Client: The target is a Roadblock/LAMTOR2 domain-containing protein from Pseudomonadota, and the binder is an 87-residue minibinder.
Target sequence: MKEKRLQDAVEAMAAMPGLEGCALVEIEAGMVWHHAGHIEGVQTFAEAASDYWRLYTRLSDQFKDLGDLRASVMMHSHGRLTLLPCGTGMLLVTLTRQKSEIDWALWQEKTRELALLVNEL
Starting binder sequence: DDDLEIIKFKASEDGKEIEIRIIREDGHVRIQIMVPDDDGSYIFIVEPDDDDDDFEDYIDEIIDFLKAFDMPDVFEEILDEFRRFFR

Predicted starting complex, target first:
């Protein structure tokens, strides 16, 4: 039942207007735990995302007064990839299209709820 | 130019500092924007294509994202000033 609640939450997030898809990824291994929406080649995407997260974490540590990395957004001409920690050892990967009008406040609330659910397991 | 060029901007207000790196390589531009929060940071990596998508839209998206995290309004002013370096 906990696994279904987690999958349901991921699916609800992916259903937000403007989101192409999202995935919960284990940071160390780049392993996909749950995903929803349209992320073509999700495992390859997850591996790249975890590599980028670790790289960007090291970069943020090298800049004075920046602290821990809270989120990373990669903005390409045709899409955006948003990376954010979501529970212990887990990364939320969100794919959106360029110029999409995303309700980021709602996304953040769903992300907090998802992180709490991940940590309950 | 064919050369690699990196331009760094630092702006601070109320003890918070934004660092922006503009990386220009062979006519392609990549921009790294690092925004602090009280106990962390956010990194935005912008890679516009050769058709030069409206850079102002990227900045608007970044500001919208930061507003969801209760970031100070001064960061919006800093980012607005920064976009003047794109022509």
């Amino acid at each position: 039942m906990k696994e279904k609640r987690l999958q349901d939450a991921v699916e609800a997030m992916a259903a937000m207007p403007g989101l192409e898809g999202c995935a919960l990824v284990e940071i160390e291994a780049g392993m996909v735990w749950h995903h929803a929406g349209h992320i073509e080649g999700v495992q390859t995407f997850a591996e790249a995302a975890s590599d980028y997260w670790r790289l960007y974490t090291r970069l943020s540590d090298q800049f004075k007064d920046l602290g821990d990395l809270r989120a990373s957004v990669m903005m390409h001409s045709h899409g955006r990839l948003t990376l954010l920690p979501c529970g212990t050892g887990m990364l939320l990967v969100t794919l959106t299209r360029q110029k999409s009008e995303i309700d980021w406040a709602l996304w953040q609330e769903k992300t907090r709820e998802l992180a709490l659910l991940v940590n309950e397991l | 130019d064919d050369d690699l060029e990196i331009i760094k901007f630092k702006a601070s207000e109320d003890g918070k500092e934004i660092e922006i790196r503009i990386i220009r390589e062979d006519g392609h531009v990549r921009i790294q924007i690092m925004v602090p929060d009280d106990d962390g940071s956010y990194i935005f990596i912008v890679e516009p294509d050769d058709d030069d998508d409206d850079f102002e839209d990227y900045i608007d998206e970044i500001i919208d994202f930061l507003k969801a995290f209760d970031m100070p309004d001064v960061f919006e002013e800093i980012l607005d000033e920064f976009r003047r370096f794109f022509r």
How does the starting design sit?

Consultant: Its strand 4, S41 to E47, lies along the target strand A71 to M75 and pairs with it backbone to backbone. Just before that, the binder's D37 and D39 form salt bridges with the target's R70, and M34, P36 and S41 cover the target's L66. On the other side, helix 1 sets F65 and A68 against the target's W104, while D57 and E61 meet its K99 and R80. All of this, effects included, comes from structures predicted by computer and judged at the modelled interface; nothing here is a laboratory measurement.

Client: Start with a triple variant: Y42->K, A68->G and F69->S. In the starting design, the binder's Y42 lies over the target's R70 and A71, A68 against W104 and A105, and F69 against Q108.

Consultant: It is predicted to be strongly deleterious, so the starting design stays the running best. The model no longer settles on a reliable placement, so no new contacts can be read. Putting a lysine near the target's R70 sets like charges close together, and the other two mutations trim apolar surface. Either could contribute, but the variant cannot separate them.

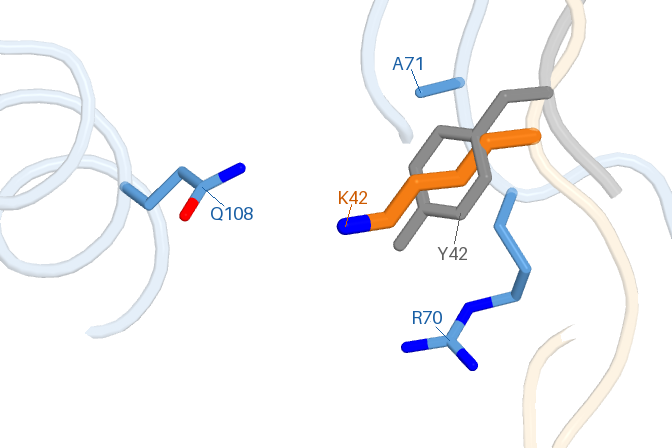
Close-up of Y42->K near target residues R70, A71 and Q108, with the old side chain gray, the new one orange and the target's residues blue. Throughout, dashed lines are the polar contacts of just the one model drawn; only those that persist from model to model count as bonds in the text.

Client: Next, M34->I alone, on strand 3, where the methionine rests against the target's F63 and L66.

Consultant: This one is predicted to be neutral, and it is not carried forward. The isoleucine loses steady contact with F63 and L66, while the binder's D39 gains a backbone pairing with the target's D68. The methionine's contacts are apparently not critical by themselves.

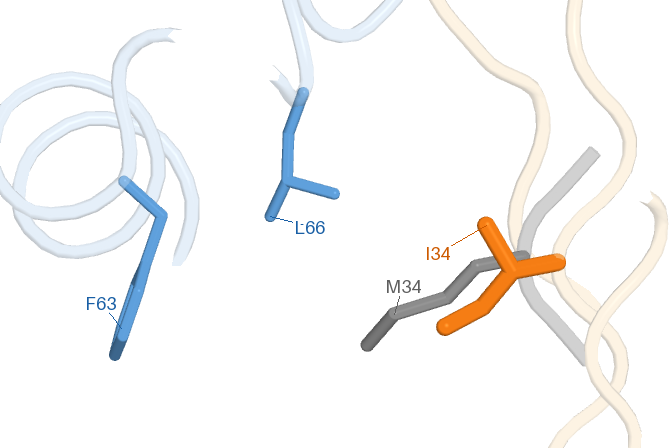
Close-up of M34->I beside target residues F63 and L66.

Client: And M34->L at the same position?

Consultant: Neutral again in the prediction, so M34 stays. Leucine keeps both contacts, with F63 and L66, as one apolar side chain replacing another might. The salt bridge from the binder's D39 to the target's R70 drops out, without a clear predicted cost.

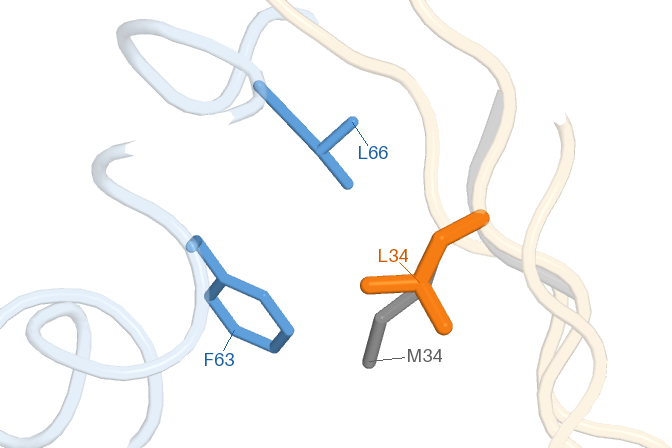
Close-up of M34->L beside target residues F63 and L66.

Client: Then D49->E, in the loop after strand 4. The aspartate hydrogen-bonds to the target's S77.

Consultant: No clear change in predicted affinity; the running best stands. The glutamate still touches S77 but hydrogen-bonds to the target's H78 instead. Both side chains are acidic, and one polar contact seems to stand in for the other.

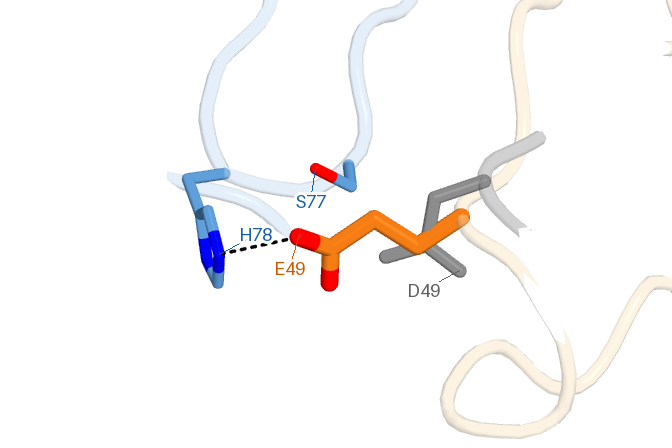
Close-up of D49->E with target residues S77 and H78.

Client: Now another triple: G40->F, S41->F and D57->I. The binder's G40 sits lightly against the target's L66 to R70 stretch, S41 pairs with that stretch through its backbone, and D57 holds K99 by a salt bridge.

Consultant: Predicted affinity falls sharply, and the variant is dropped. It has no dependable modelled placement. Replacing D57 with isoleucine removes a charge that matched K99, which may hurt, but the two phenylalanines arrive at the same time and the blame cannot be divided.

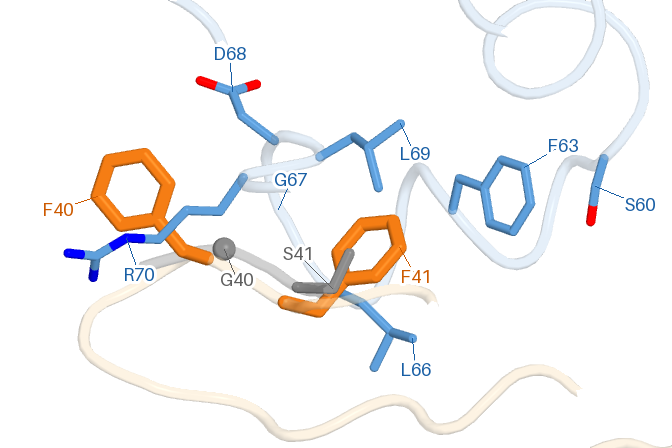
Close-up of S41->F and G40->F with target residues S60, F63, L66, G67, D68, L69 and R70.

Client: Consider E47->L, at the end of strand 4. The glutamate pairs with the target's M75 through its backbone and lies against H76.

Consultant: It comes out far behind in the prediction, so E47 remains. The placement is lost, and with it any view of what leucine would touch. One possible reason is that an aliphatic side chain gives up polarity beside H76.

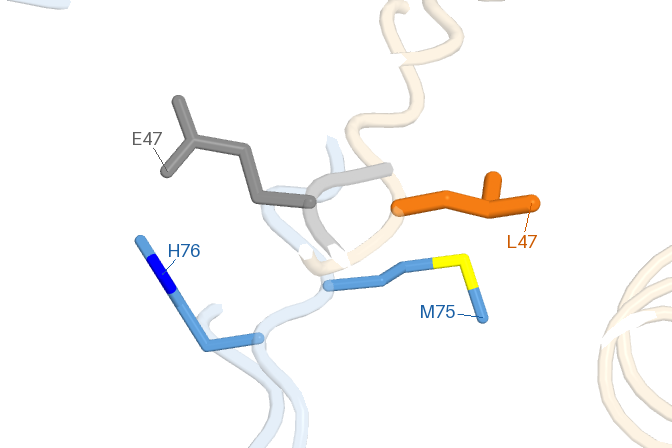
Close-up of E47->L, laid onto the earlier design's pose, with target residues M75 and H76.

Client: What about F65->N in helix 1? That phenylalanine reaches the target's V73, T82, W104 and W107.

Consultant: Strongly deleterious, by the prediction, and F65 is kept. No trustworthy pose remains. Since this is a single mutation, the loss belongs to it: a small polar side chain is probably a poor replacement for an aromatic one in a pocket lined by two tryptophans.

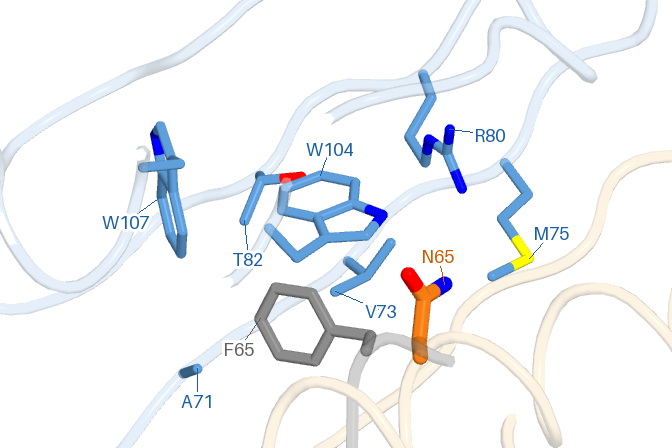
Close-up of F65->N with target residues A71, V73, M75, R80, T82, W104 and W107.

Client: And Y58->N, in the same helix, where the tyrosine contacts the target's M75 and R80?

Consultant: A large predicted loss here too, leaving the running best unchanged. Again the model cannot place the variant reliably. Asparagine is smaller and lacks the ring, so it likely cannot cover M75 and R80 as tyrosine does.

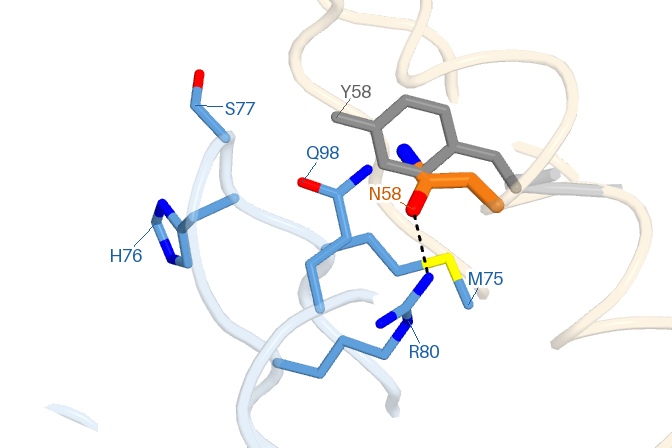
Close-up of Y58->N with target residues M75, H76, S77, R80 and Q98.

Client: E17->N is on strand 2, at the margin, with only a light touch on the target's L66.

Consultant: It is predicted to be neutral and is not adopted. Even that light touch disappears, which suggests E17 contributes little to the interface.

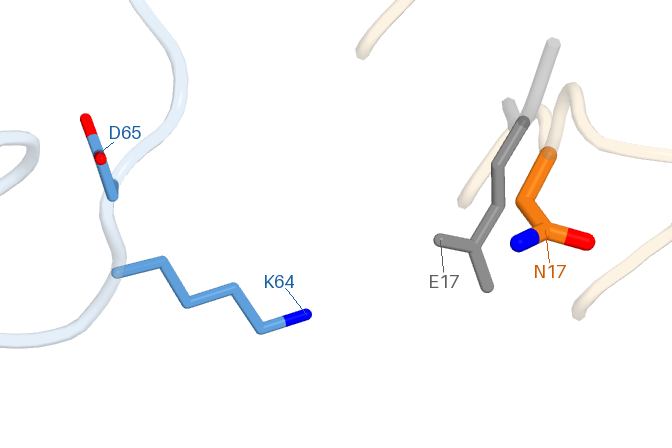
Close-up of E17->N with target residues K64 and D65.

Client: D53->E lies in the acidic loop before helix 1, with no steady contact to the target.

Consultant: Predicted affinity holds about level, and D53 stays. The glutamate finds no steady partner either, and the acidic charge is unchanged, so a flat result is unsurprising.

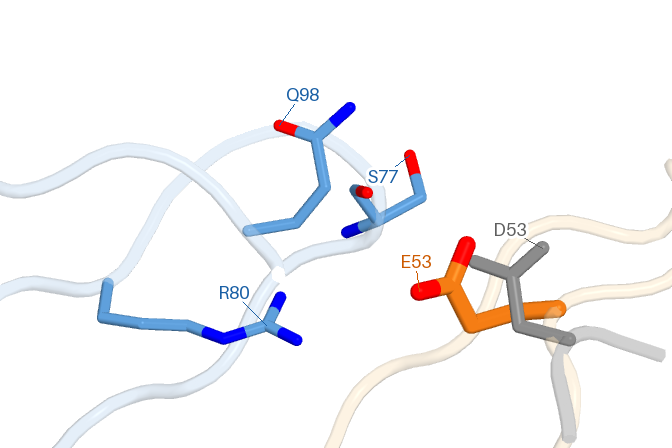
Close-up of D53->E with target residues S77, R80 and Q98.

Client: Another combination: E19->M, D37->Q and G40->L. E19 has no steady contact, D37 forms a salt bridge with the target's R70, and G40 is the glycine near L66.

Consultant: This variant falls far behind in the prediction and is discarded. Its placement is unreliable. D37->Q removes the negative charge facing R70, a plausible cost, yet leucine at G40 could matter as much.

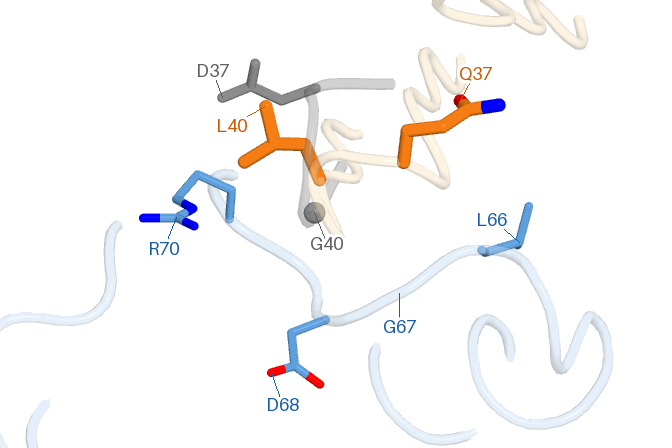
Close-up of G40->L and D37->Q with target residues L66, G67, D68 and R70.

Client: Return to position 47, this time with E47->Y.

Consultant: This is predicted to be beneficial, and it becomes the running best. Y47 keeps the backbone pairing with the target's M75 and the contact with H76. Two polar contacts go elsewhere: D39 with R70, and D49 with S77. An aromatic ring may suit H76 better than a charged chain, but the contacts alone do not explain the gain.

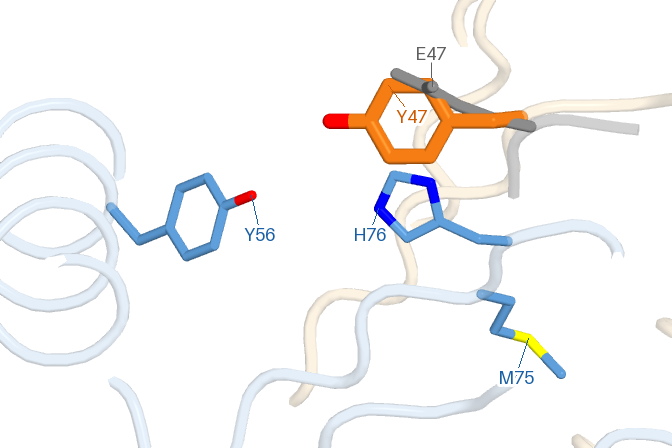
Close-up of E47->Y with target residues Y56, M75 and H76.

Client: With Y47 in place, try D57->F, which replaces the helix 1 partner of the target's K99.

Consultant: It is predicted to be deleterious, so D57 stays. The phenylalanine touches Q98 and K99 but cannot make the salt bridge. D54 picks up a salt bridge with K99 and D39 regains one with R70, while Y58 leaves R80 and E61 loses its hydrogen bond to K99's backbone. The likeliest reason is that K99 prefers a negative charge at this position.

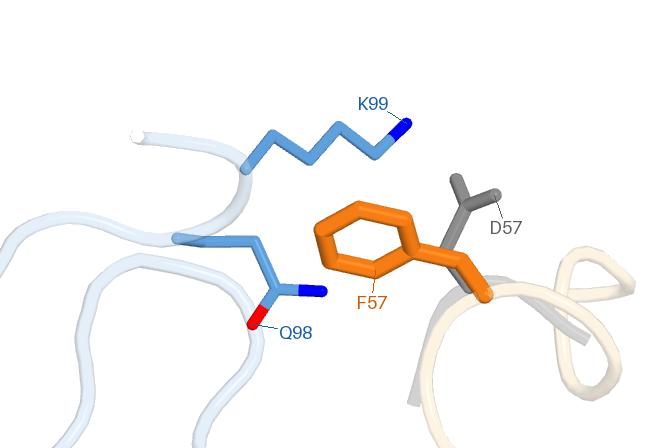
Close-up of D57->F with target residues Q98 and K99.

Client: P36->D, on strand 3, where the proline covers the target's L66?

Consultant: Behind the running best in the prediction, and not kept. The aspartate still touches L66, so the contact list hardly explains the loss. A charged group against an apolar leucine is a reasonable suspect.

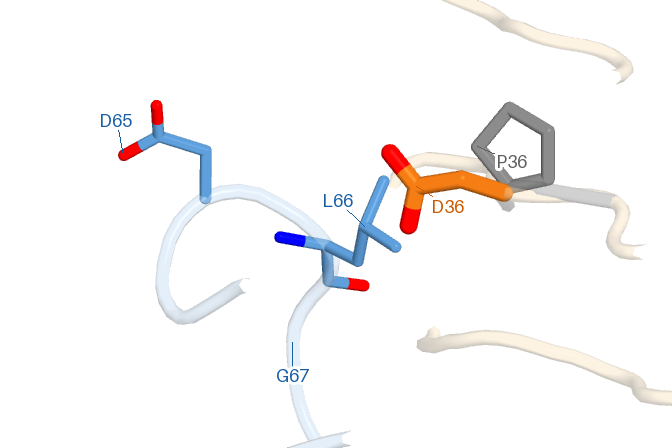
Close-up of P36->D with target residues D65, L66 and G67.

Client: I43->Y sits mid-strand 4, where the isoleucine meets the target's Y56 and L69.

Consultant: The prediction calls it neutral, so I43 remains. Tyrosine keeps Y56 and the backbone pairing with A71 and V73, and the binder's backbone there adds a hydrogen bond to S72. Against that, contact with L69 goes, as does Y42's hydrogen bond to R70. Gains and losses may roughly cancel.

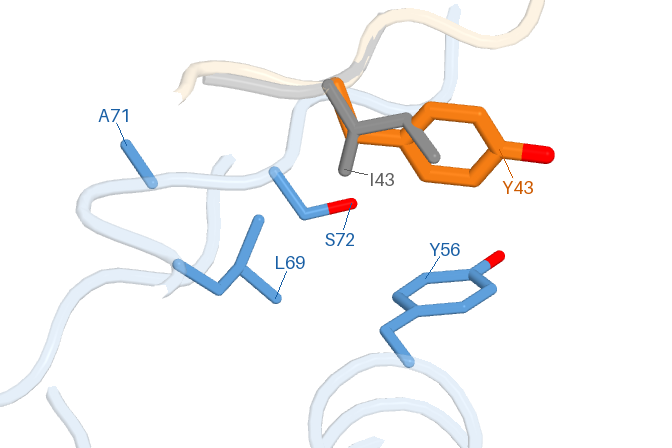
Close-up of I43->Y with target residues Y56, L69, A71 and S72.

Client: A further triple: E17->L, Y47->F and D64->N. Y47 is the tyrosine of the running best, E17 has no steady contact, and D64 only grazes the target's W104.

Consultant: A severe predicted loss; the running best is unchanged. The model gives no dependable placement. Y47->F removes a hydroxyl near H76, which might matter, but the three mutations cannot be told apart.

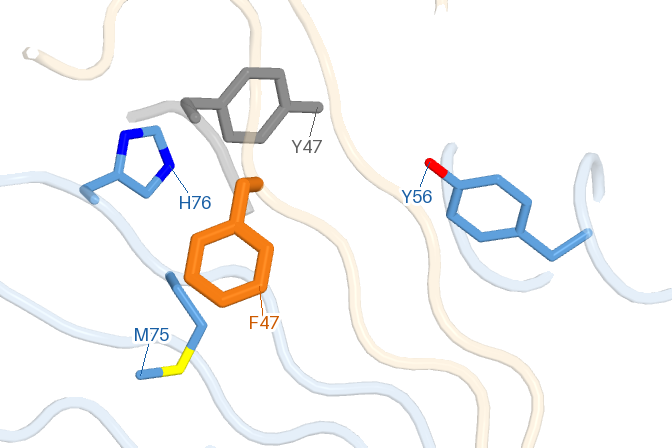
Close-up of Y47->F with target residues Y56, M75 and H76.

Client: Now S41->Y alone, at the start of strand 4, where the serine touches the target's L66 and pairs with D68 and R70.

Consultant: Predicted affinity rises, and this variant is the new running best. Y41 keeps the backbone pairing and now reaches S60, F63, L66, G67, D68 and L69, while neighboring G40 pairs with L66. Y42's hydrogen bond to R70 is lost. The larger aromatic side chain probably gains by covering more of this mostly apolar patch.

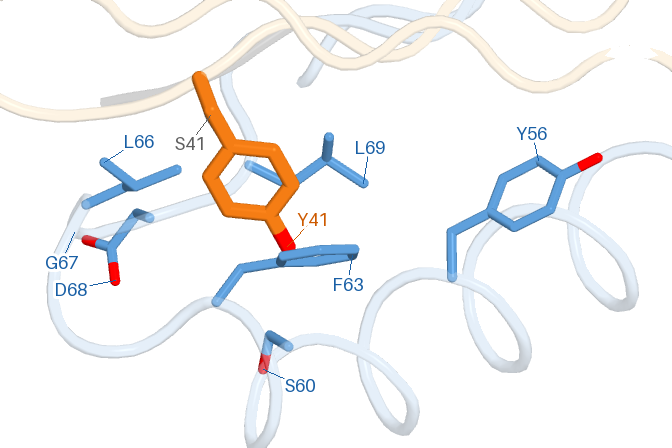
Close-up of S41->Y with target residues Y56, S60, F63, L66, G67, D68 and L69.

Client: I45->V shortens a strand 4 side chain that contacts the target's Y56 and M74.

Consultant: Neutral, according to the prediction, and I45 is retained. Valine holds Y56 and the backbone pairing with V73 and M75 but gives up M74, and D49 leaves S77. In helix 1, F65 gains A71 and F69 gains L84, which may offset the smaller side chain.

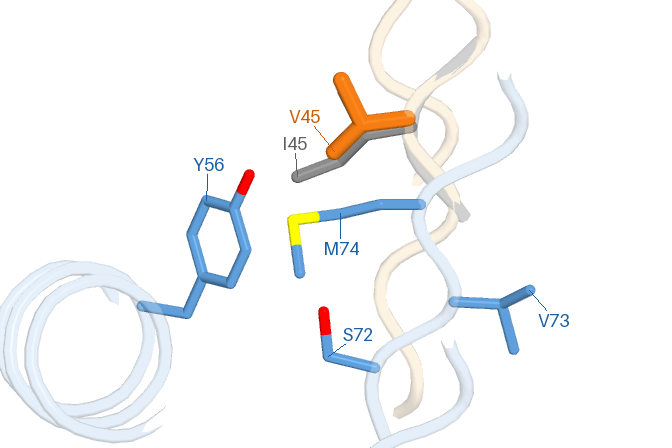
Close-up of I45->V with target residues Y56, S72, V73 and M74.

Client: Last, F9->L, I43->L and I45->T together. F9 does not steadily touch the target; the two isoleucines face it from strand 4.

Consultant: The combination comes out ahead in the prediction and replaces the running best. L43 keeps Y56 but not L69; T45 loses its side-chain contacts with Y56 and M74, though both positions keep their backbone pairing. Elsewhere, Q32 gains a hydrogen bond to Y56 and F69 reaches W107, while D49 no longer rests against S77. Those new contacts may help, but no single mutation can be credited.

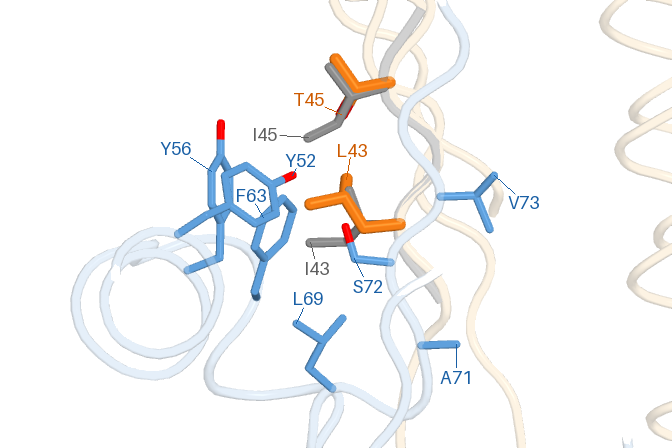
Close-up of I43->L and I45->T with target residues Y52, Y56, F63, L69, A71, S72 and V73.

Client: So which design finishes best?

Consultant: That last variant, carrying F9->L, S41->Y, I43->L, I45->T and E47->Y. It is predicted to be far better than the starting design, with a confidently modelled interface.
Final binder sequence: DDDLEIIKLKASEDGKEIEIRIIREDGHVRIQIMVPDDDGYYLFTVYPDDDDDDFEDYIDEIIDFLKAFDMPDVFEEILDEFRRFFR

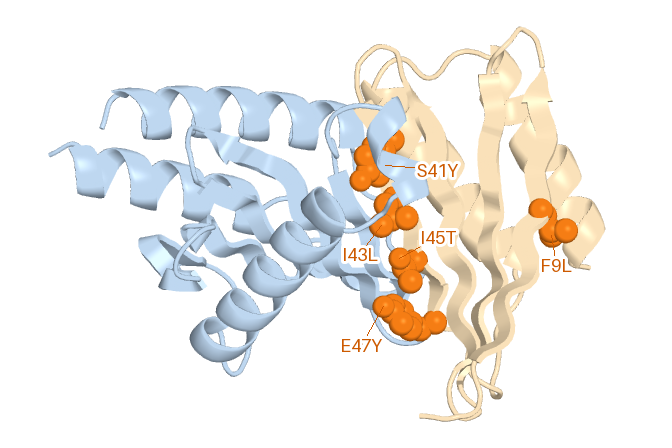
The whole final complex, with the target pale blue, the binder pale orange and the side chains that differ from the start shown as orange spheres.

Client: What does this target want from a binder?

Consultant: The predictions favor a strand that pairs with the target's A71 to M75, flanked by a helix. On the strand, tyrosine at 41 suits the patch around F63, L66 and L69, and tyrosine at 47 suits H76; leucine at 47 is strongly disfavored, and phenylalanine there failed only in company. Positions 43 and 45 tolerate some change while their backbone pairing holds. On the helix, keep aromatic F65 against W104 and W107, Y58 over M75 and R80, and acidic D57 facing K99. Near L66, proline at 36 is favored over aspartate, while position 34 is forgiving.

Avoid small polar replacements at 58 and 65, and avoid losing the negative charge at 57. Be cautious about changing D37, G40, Y42, A68 or F69: each was altered only in combinations that fared badly, so their individual roles remain open. Whether any of these designs truly binds is still unknown.